A tyrosine on a helix, with a cysteine beside it and a proline just beyond, marked the site studied here. It belonged to an RNA polymerase sigma-70 region 2 domain-containing protein from unclassified Nocardioides, and the binder was an antibody Fv. All structures and binding effects described here were computed, and none was measured.

Target sequence: MSTVDASRGAKPDADLLLCLAETAPGPDRVRLERQVVRLHKMMARDIARCYVPLGVEQGRATRLALAALLRAVRTYDHSIRLDFERYATSLIQLELSRSLQSR

Starting binder: VH: EVQLVESGGGLVQPGGSLRLSCAASGFTVRLFFMHWVRQAPGKGLEWVASINTEEGSISYADSVKGRFTISADTSKNTAYLQMNSLRAEDTAVYYCARSVMLIDGDDFTLIFDYWGQGTLVTVSS VL: DIQMTQSPSSLSASVGDRVTITCRASQSISDIYLAWYQQKPGKAPKLLIYSTAILLSGVPSRFSGSRSGTDFTLTISSLQPEDFATYYCQQSRGGSSTTFGQGTKVELK

Predicted complex (target, then binder):
């Protein structure tokens, strides 16, 4: 549903959106979580790019980073001291590191 | 695309102060460890300080502890090194570097993948 | 703290020579913590090898890294004109500190 996305002119706080998603009905929760993912896709791609010279294929690095971003959205606890971007960054870095360790 | 540009070097007297800047582009300073590494004339590399703005994760080499302060301004995408009580042995080219984190179990390493071109600090009477 | 003792301090070599540079760690460290950098005069260091033996993308295959115990080795199998530079090993563990070797200058004979 694109109508909810069109109502947002300013970049909303991910912590606020995930707090709202926590109490929302299933379809609304999914929509809010997708909004947070969309707002952070560039961040995930930027982190992924750092690992390509280390030997992760570019498409795979992006895919791993986006998958980790989605996991961060689903597992973020708003009582965690880190803000969402820091939390998501750590999960992305862990996943990319693991992809290098398998060799 | 990734660039690190140091500035603020110059000639300063012993006991003086100087502030170095490292302007970053092509990535977000807030999300990375940033580092200062210095090289005295004709000498090797010496790590000076590191910061990740998360929780103020800051560390210093013993030779500069108490005299130097590393910081970052995420709104300007810039890291800083405030140098106080300067001594002749602080004379060096100061490099800014970024690192990529490689995690292994409960530990990690920082791989310095991009470096600036350095700024010269000369401490002399 | 872990110290890195690099040898030799300098060497002279001809194009085509095999060059070997050694760093000794003051205690055992995991492969992941060790990297090698190249620095040409008037320029910043450049990363060559991370995790002891893994070449960064775009680094020529004549460069290799290995270890035996606490001795870590950088090898250039056939030295090229662009390889005359100073080489540094580095260990980095966690966010607490980083230690460089003192460097090895490779000069044209």
């Amino acid at each position: 549903m694109s109508t909810v996305d069109a109502s947002r002119g300013a970049k909303p706080d991910a912590d606020l959106l995930l707090c709202l998603a926590e109490t929302a009905p299933g379809p609304d929760r999914v929509r809010l979580e997708r909004q947070v993912v969309r707002l952070h896709k560039m961040m995930a791609r930027d982190i992924a790019r750092c690992y390509v010279p280390l030997g992760v294929e570019q498409g795979r690095a992006t895919r791993l980073a986006l998958a980790a971003l989605l996991r961060a959205v689903r597992t973020y606890d708003h009582s965690i001291r880190l803000d969402f971007e820091r939390y998501a960054t750590s999960l992305i870095q862990l996943e990319l590191s693991r992809s290098l360790q398998s060799r | 695309e990734v660039q690190l540009v140091e500035s603020g070097g110059g000639l300063v007297q012993p006991g003086g102060s100087l502030r170095l800047s490292c302007a970053a582009s092509g990535f977000t300073v807030r999300l990375f460890f940033m580092h200062w590494v210095r090289q005295a004339p004709g000498k090797g590399l010496e790590w000076v300080a590191s910061i990740n703005t998360e929780e103020g994760s800051i560390s210093y080499a013993d030779s500069v502890k108490g005299r130097f302060t590393i910081s970052a301004d995420t709104s300007k995408n810039t890291a800083y090194l405030q140098m106080n009580s300067l001594r002749a042995e602080d004379t060096a080219v100061y490099y800014c570097a970024r690192s990529v984190m490689l995690i292994d179990g409960d530990d990690f390493t920082l791989i310095f993948d991009y470096w600036g071109q350095g700024t010269l600090v000369t401490v002399s009477s | 703290d872990i110290q890195m003792t690099q040898s030799p301090s300098s060497l002279s070599a001809s194009v085509g020579d095999r060059v070997t540079i050694t760093c000794r760690a003051s205690q055992s460290i995991s492969d992941i913590y060790l990297a090698w950098y190249q620095q040409k005069p008037g320029k910043a260091p450049k990363l060559l090898i991370y995790s002891t033996a893994i070449l960064l993308s775009g680094v020529p295959s004549r460069f290799s890294g290995s270890r035996s115990g606490t001795d870590f080795t950088l090898t250039i199998s056939s030295l090229q004109p662009e390889d005359f530079a100073t080489y540094y090993c580095q260990q980095s563990r966690g966010g607490s500190s980083t230690t460089f070797g003192q460097g090895t200058k490779v000069e044209l004979k």

Numbering runs sequentially along each chain, with H: marking heavy-chain residues, L: light-chain residues and no prefix the target's. At the start, CDR-H3 lay against that tyrosine, Y51, and the helix running from Q93 to Q101. CDR-H1 reached M43 and C50 and, with CDR-H2, the charged patch of D83, E85 and R86. The light chain covered P53 and L54. This binder was the first working design, against which mutants were compared until one replaced it.

## H:E54A

The first mutant carried H:E54A, and predicted target binding was preserved. The CDR-H2 glutamate had rested against L82 and R86. Alanine still touched R86 and made a backbone hydrogen bond with it, while neighbouring H:T53 lost its own bond to that arginine. The glutamate seemed dispensable, but removing it gained nothing, so the working design stood.

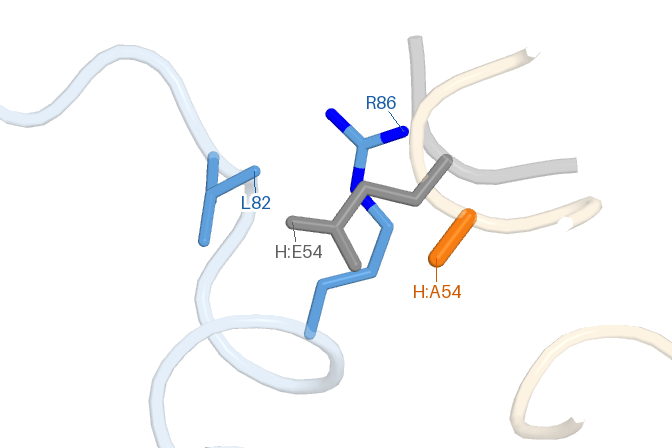
H:E54A beside L82 and R86, with the old side chain gray, the new one orange and target residues blue. The close-ups each come from a single predicted structure, whose polar contacts are dashed; some don't hold up in repeat predictions, and the text doesn't count them.

## H:M101I

For the H:M101I mutant, computed binding to the target improved. In CDR-H3, both methionine and isoleucine made a backbone hydrogen bond to Y51 and leaned on Q93, so the contacts did not explain the gain. A stiffer, beta-branched side chain may have helped hold the loop in its binding shape. This mutant became the working design.

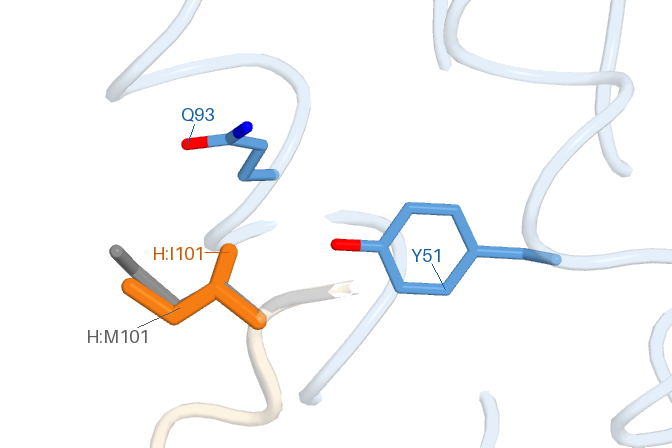
H:M101I with target residues Y51 and Q93.

## H:E54G

According to the structural model, H:E54G left binding essentially unaffected. In the current working design the glutamate formed a salt bridge with R86, whereas glycine only grazed L82 and R86. Exposed salt bridges often contribute little, because both charges must give up water to pair, and that may have applied here. The change was not kept.

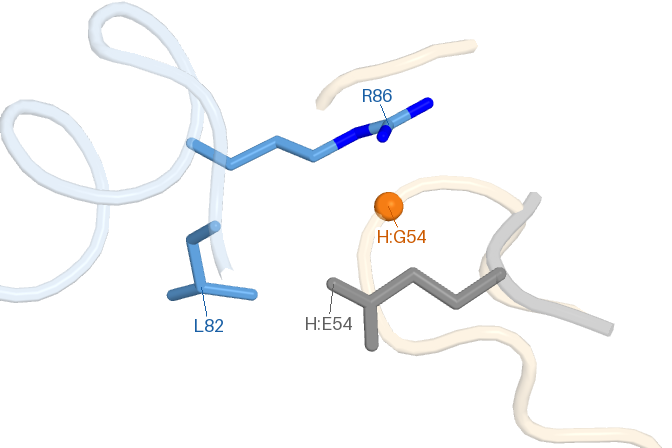
H:E54G with target residues L82 and R86.

## L:I54K

Mutant L:I54K showed no real change in predicted affinity. This CDR-L2 isoleucine had only brushed R103, the target's last residue. Lysine instead hydrogen-bonded to the backbone of L100. Carbonyls near the end of a helix are natural partners for a positive side chain, but this bond brought no clear benefit, and the working design stayed as it was.

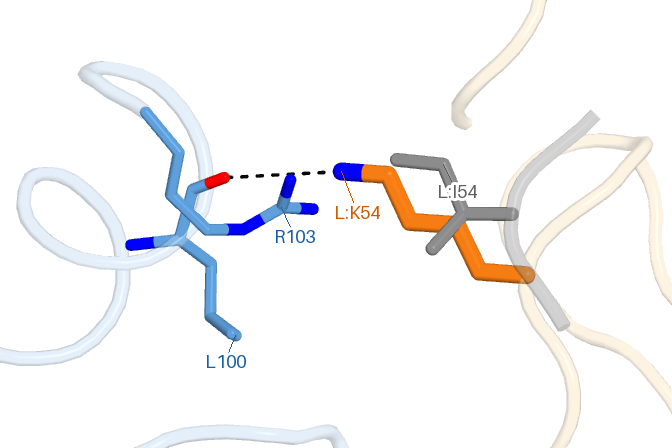
L:I54K with target residues L100 and R103.

## H:R30K and H:I103D

The binder carrying H:R30K and H:I103D was predicted to fall far short of the working design. It could not be placed reliably on the target, so only the old contacts offered clues. H:R30 in CDR-H1 had formed salt bridges with D83 and E85. H:I103 in CDR-H3 had nestled against Q93 and L94, with backbone hydrogen bonds to S97 and Q101. Lysine retained the charge, while aspartate brought a charge to a nonpolar contact, making it the likelier culprit. Neither was tested alone, and both were dropped.

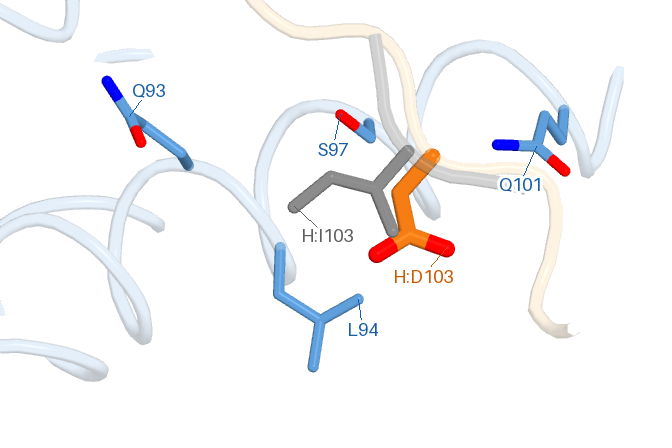
H:I103D with target residues Q93, L94, S97 and Q101.

## H:E54L and L:I54K

With H:E54L and L:I54K together, predicted binding was enhanced. The leucine gave up the salt bridge to R86 but spread across E85, R86 and T89, probably exploiting the nonpolar carbons that even polar side chains offer. L:K54 again bonded to the L100 backbone. Elsewhere, H:V100 gained contact with C50, and H:R30 lost both its salt bridge to D83 and its closeness to the like-charged R86.

Since the lysine alone had been neutral, the leucine probably mattered, although the pair may have acted jointly. Both entered the working design.

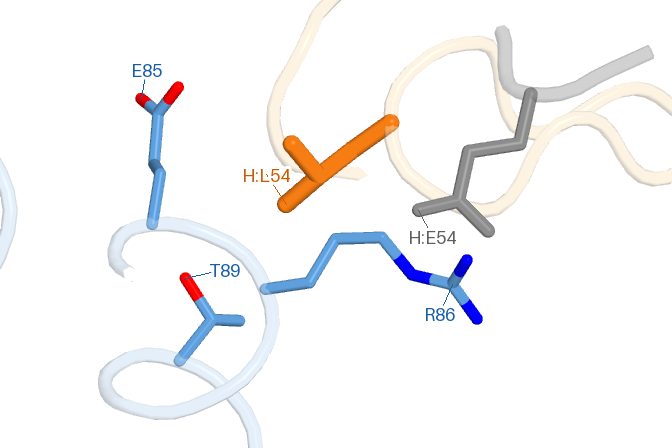
H:E54L with target residues E85, R86 and T89, the old binder laid onto the new pose.

## H:I103F

For H:I103F, modelled binding persisted about unchanged. Phenylalanine kept the contacts with Q93 and L94 and the backbone bond to S97, but lost the bond to Q101. The position evidently had room for a larger hydrophobic group without rewarding it. Isoleucine stayed.

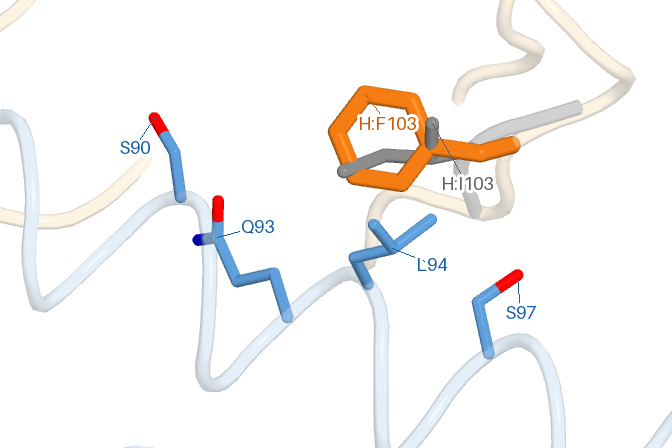
H:I103F with target residues S90, Q93, L94 and S97.

## H:R30A and H:I103V

According to the model, H:R30A with H:I103V sharply decreased binding. Alanine removed the salt bridge to E85, along with a potentially repulsive approach to K11, and merely skimmed R8. Valine, one carbon shorter than isoleucine, retained L94 and the backbone bonds but no longer reached Q93. The lost charge pair, the thinner packing or both could have been responsible. Neither change was kept.

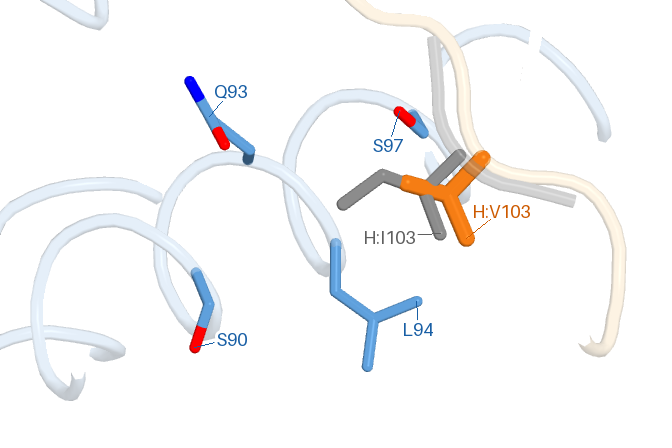
H:I103V with target residues S90, Q93, L94 and S97.

## H:L54K and L:K54I

The mutant combining H:L54K and L:K54I showed a loss in predicted affinity. The heavy-chain lysine touched R86 and made a backbone bond with it, but gave up E85 and T89. The light-chain isoleucine lost the bond to L100 and found no stable partner. Meanwhile H:L102 in CDR-H3 traded Y51 for L100. The result fitted the idea that leucine's broader packing helped, though the two changes could not be separated. The working design stood.

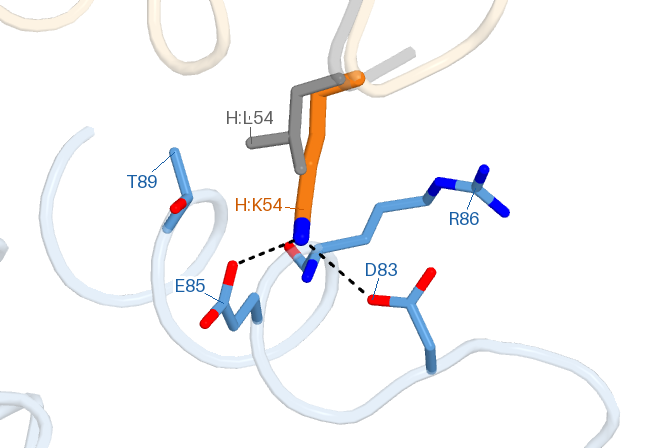
H:L54K with target residues D83, E85, R86 and T89.

## L:K54R

Carrying L:K54R, the binder was predicted to match the working design. Arginine preserved the hydrogen bond to the L100 backbone and added contact with R103, at the price of bringing positive charges together. Those effects may have cancelled, or this position may simply have mattered little. Lysine was retained.

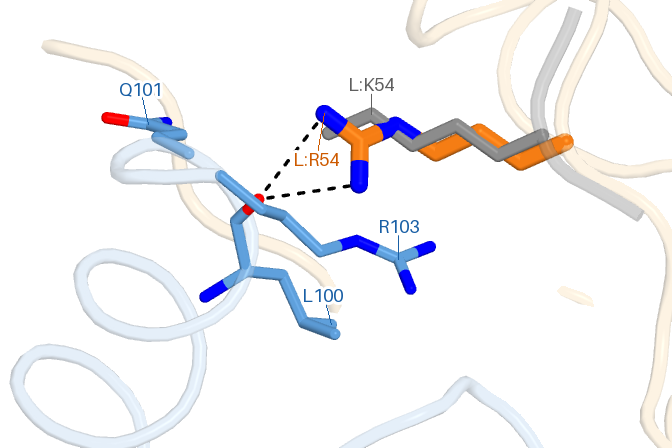
L:K54R with target residues L100, Q101 and R103.

## H:I101D and H:L102S

In the mutant with H:I101D and H:L102S, predicted binding was greatly diminished, and no trustworthy bound arrangement emerged. H:I101 had touched Q93 and made a backbone bond to Y51, while H:L102 had lain against Y51 and S97. Small polar replacements probably stripped away the hydrophobic surface that seated CDR-H3, though the blame could not be divided. Both were discarded.

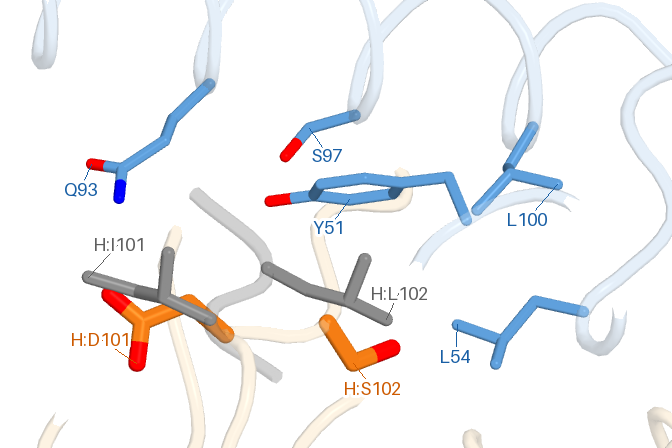
H:I101D and H:L102S with Y51, L54, Q93, S97 and L100, the mutant laid onto the earlier design's pose.

## H:D113L and L:S57L

For H:D113L with L:S57L, computed binding remained about the same. The CDR-H3 aspartate had scarcely reached C50, whereas leucine rested on P53, and H:F32 picked up I47. In CDR-L2, L:L57 kept serine's contact and backbone-to-backbone bond with P53, as was reasonable for a bond that used no side-chain atoms. The extra hydrophobic contact brought no clear gain, and neither change was adopted.

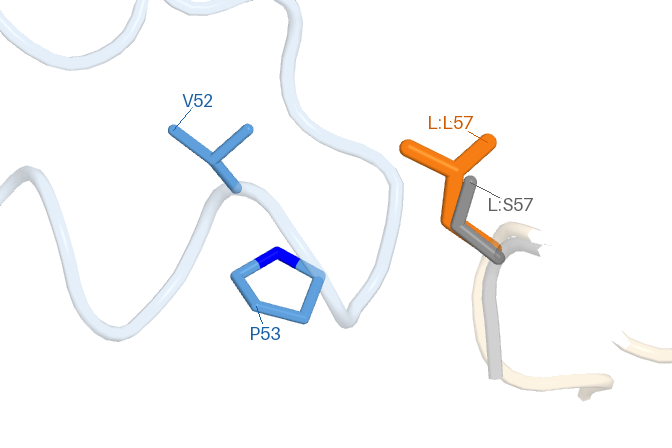
L:S57L with target residues V52 and P53.

## H:V100Y

In the structural model, H:V100Y greatly decreased binding. This CDR-H3 valine had fitted against C50 and Y51. Tyrosine touched both, reached L54 and hydrogen-bonded to the C50 backbone, but the whole binder shifted. H:I101 lost Q93, H:L102 lost Y51 and H:L54 lost E85. H:L31 gained E85, and H:R30 regained D83 while returning close to R86.

The ring was probably too bulky, making its own contacts at its neighbours' expense. Valine stayed.

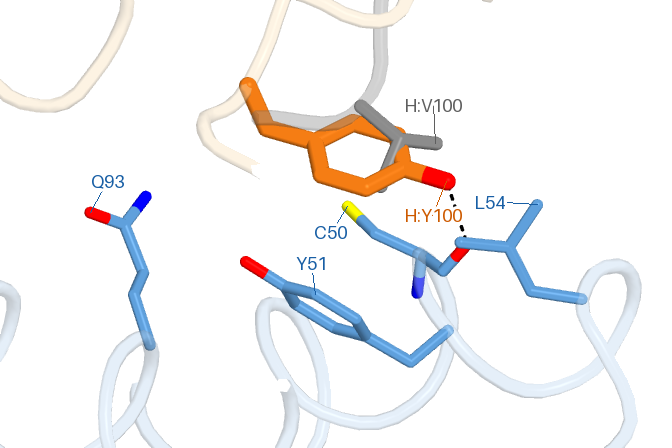
H:V100Y with target residues C50, Y51, L54 and Q93.

## H:F32Y and H:D113Y

The mutant with H:F32Y and H:D113Y registered no clear change in predicted affinity. In CDR-H1, H:Y32 lay against C50 just as phenylalanine had, and H:Y113 reached P53. L:S57 gained a hydrogen bond to the P53 backbone, while H:L54 lost E85. Once again, added bulk beside the proline yielded no net benefit, and the working design was unchanged.

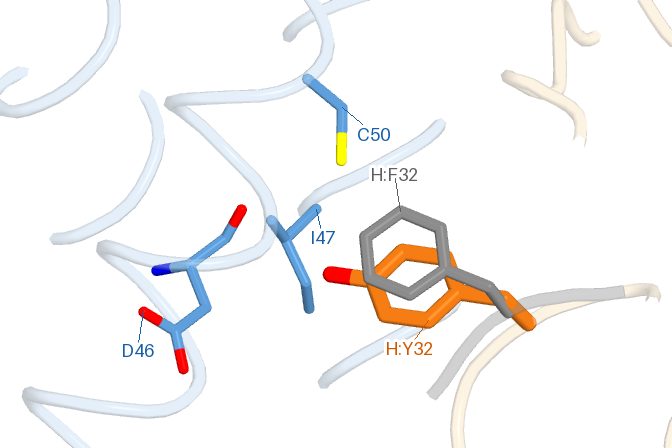
H:F32Y with target residues D46, I47 and C50.

## H:F33W and H:E55A

The binder carrying H:F33W and H:E55A was predicted to outperform the working design. Neither aromatic residue at H:33 in CDR-H1 held a lasting target contact, and H:55 in CDR-H2 only grazed R86 before and after. The contacts therefore did not explain the gain. An effect on loop shape was possible, but neither change could be credited alone. Both were kept.

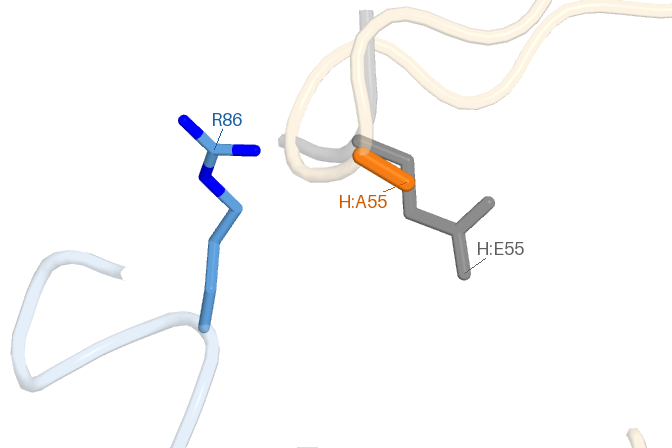
H:E55A with target residue R86.

## The resulting design

That mutant was the best overall, carrying H:F33W, H:E54L, H:E55A, H:M101I and L:I54K. It was predicted to bind far better than the starting design, with a confidently modelled interface.

Final binder: VH: EVQLVESGGGLVQPGGSLRLSCAASGFTVRLFWMHWVRQAPGKGLEWVASINTLAGSISYADSVKGRFTISADTSKNTAYLQMNSLRAEDTAVYYCARSVILIDGDDFTLIFDYWGQGTLVTVSS VL: DIQMTQSPSSLSASVGDRVTITCRASQSISDIYLAWYQQKPGKAPKLLIYSTAKLLSGVPSRFSGSRSGTDFTLTISSLQPEDFATYYCQQSRGGSSTTFGQGTKVELK

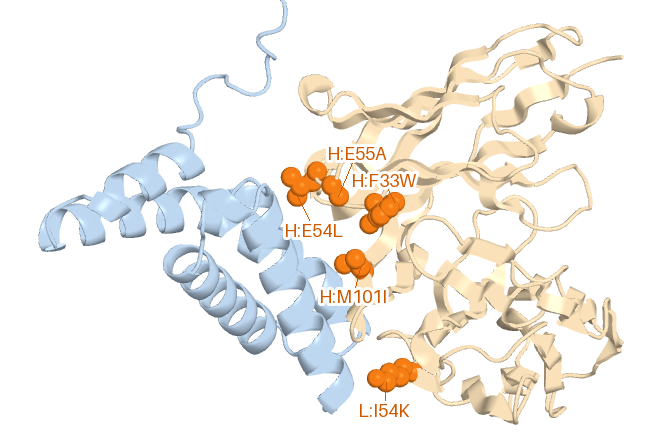
The final complex, with the target pale blue, the binder pale orange and side chains that differ from the start as orange spheres.

## What the target wanted

The predictions favored a hydrophobic CDR-H3 against C50, Y51 and the Q93 to Q101 helix: compact valine at H:100, isoleucine over methionine at H:101, leucine at H:102, and isoleucine or phenylalanine at H:103. At the charged patch, the best design placed leucine at H:54 across E85, R86 and T89, and kept H:R30 paired with E85. Tryptophan at H:33 and alanine at H:55 were favored as a pair.

Around this core, H:L31 met M43, an aromatic at H:32 met C50, and L:Y50, L:L56 and L:S57 held the P53 and L54 edge. Lysine or arginine served equally at L:54, and extra bulk near P53 earned nothing.

The predictions argued against a bulky ring at H:100 and, from paired changes only, against small polar or acidic residues at H:101 to H:103, trimming H:R30 and H:I103 together, and lysine at H:54.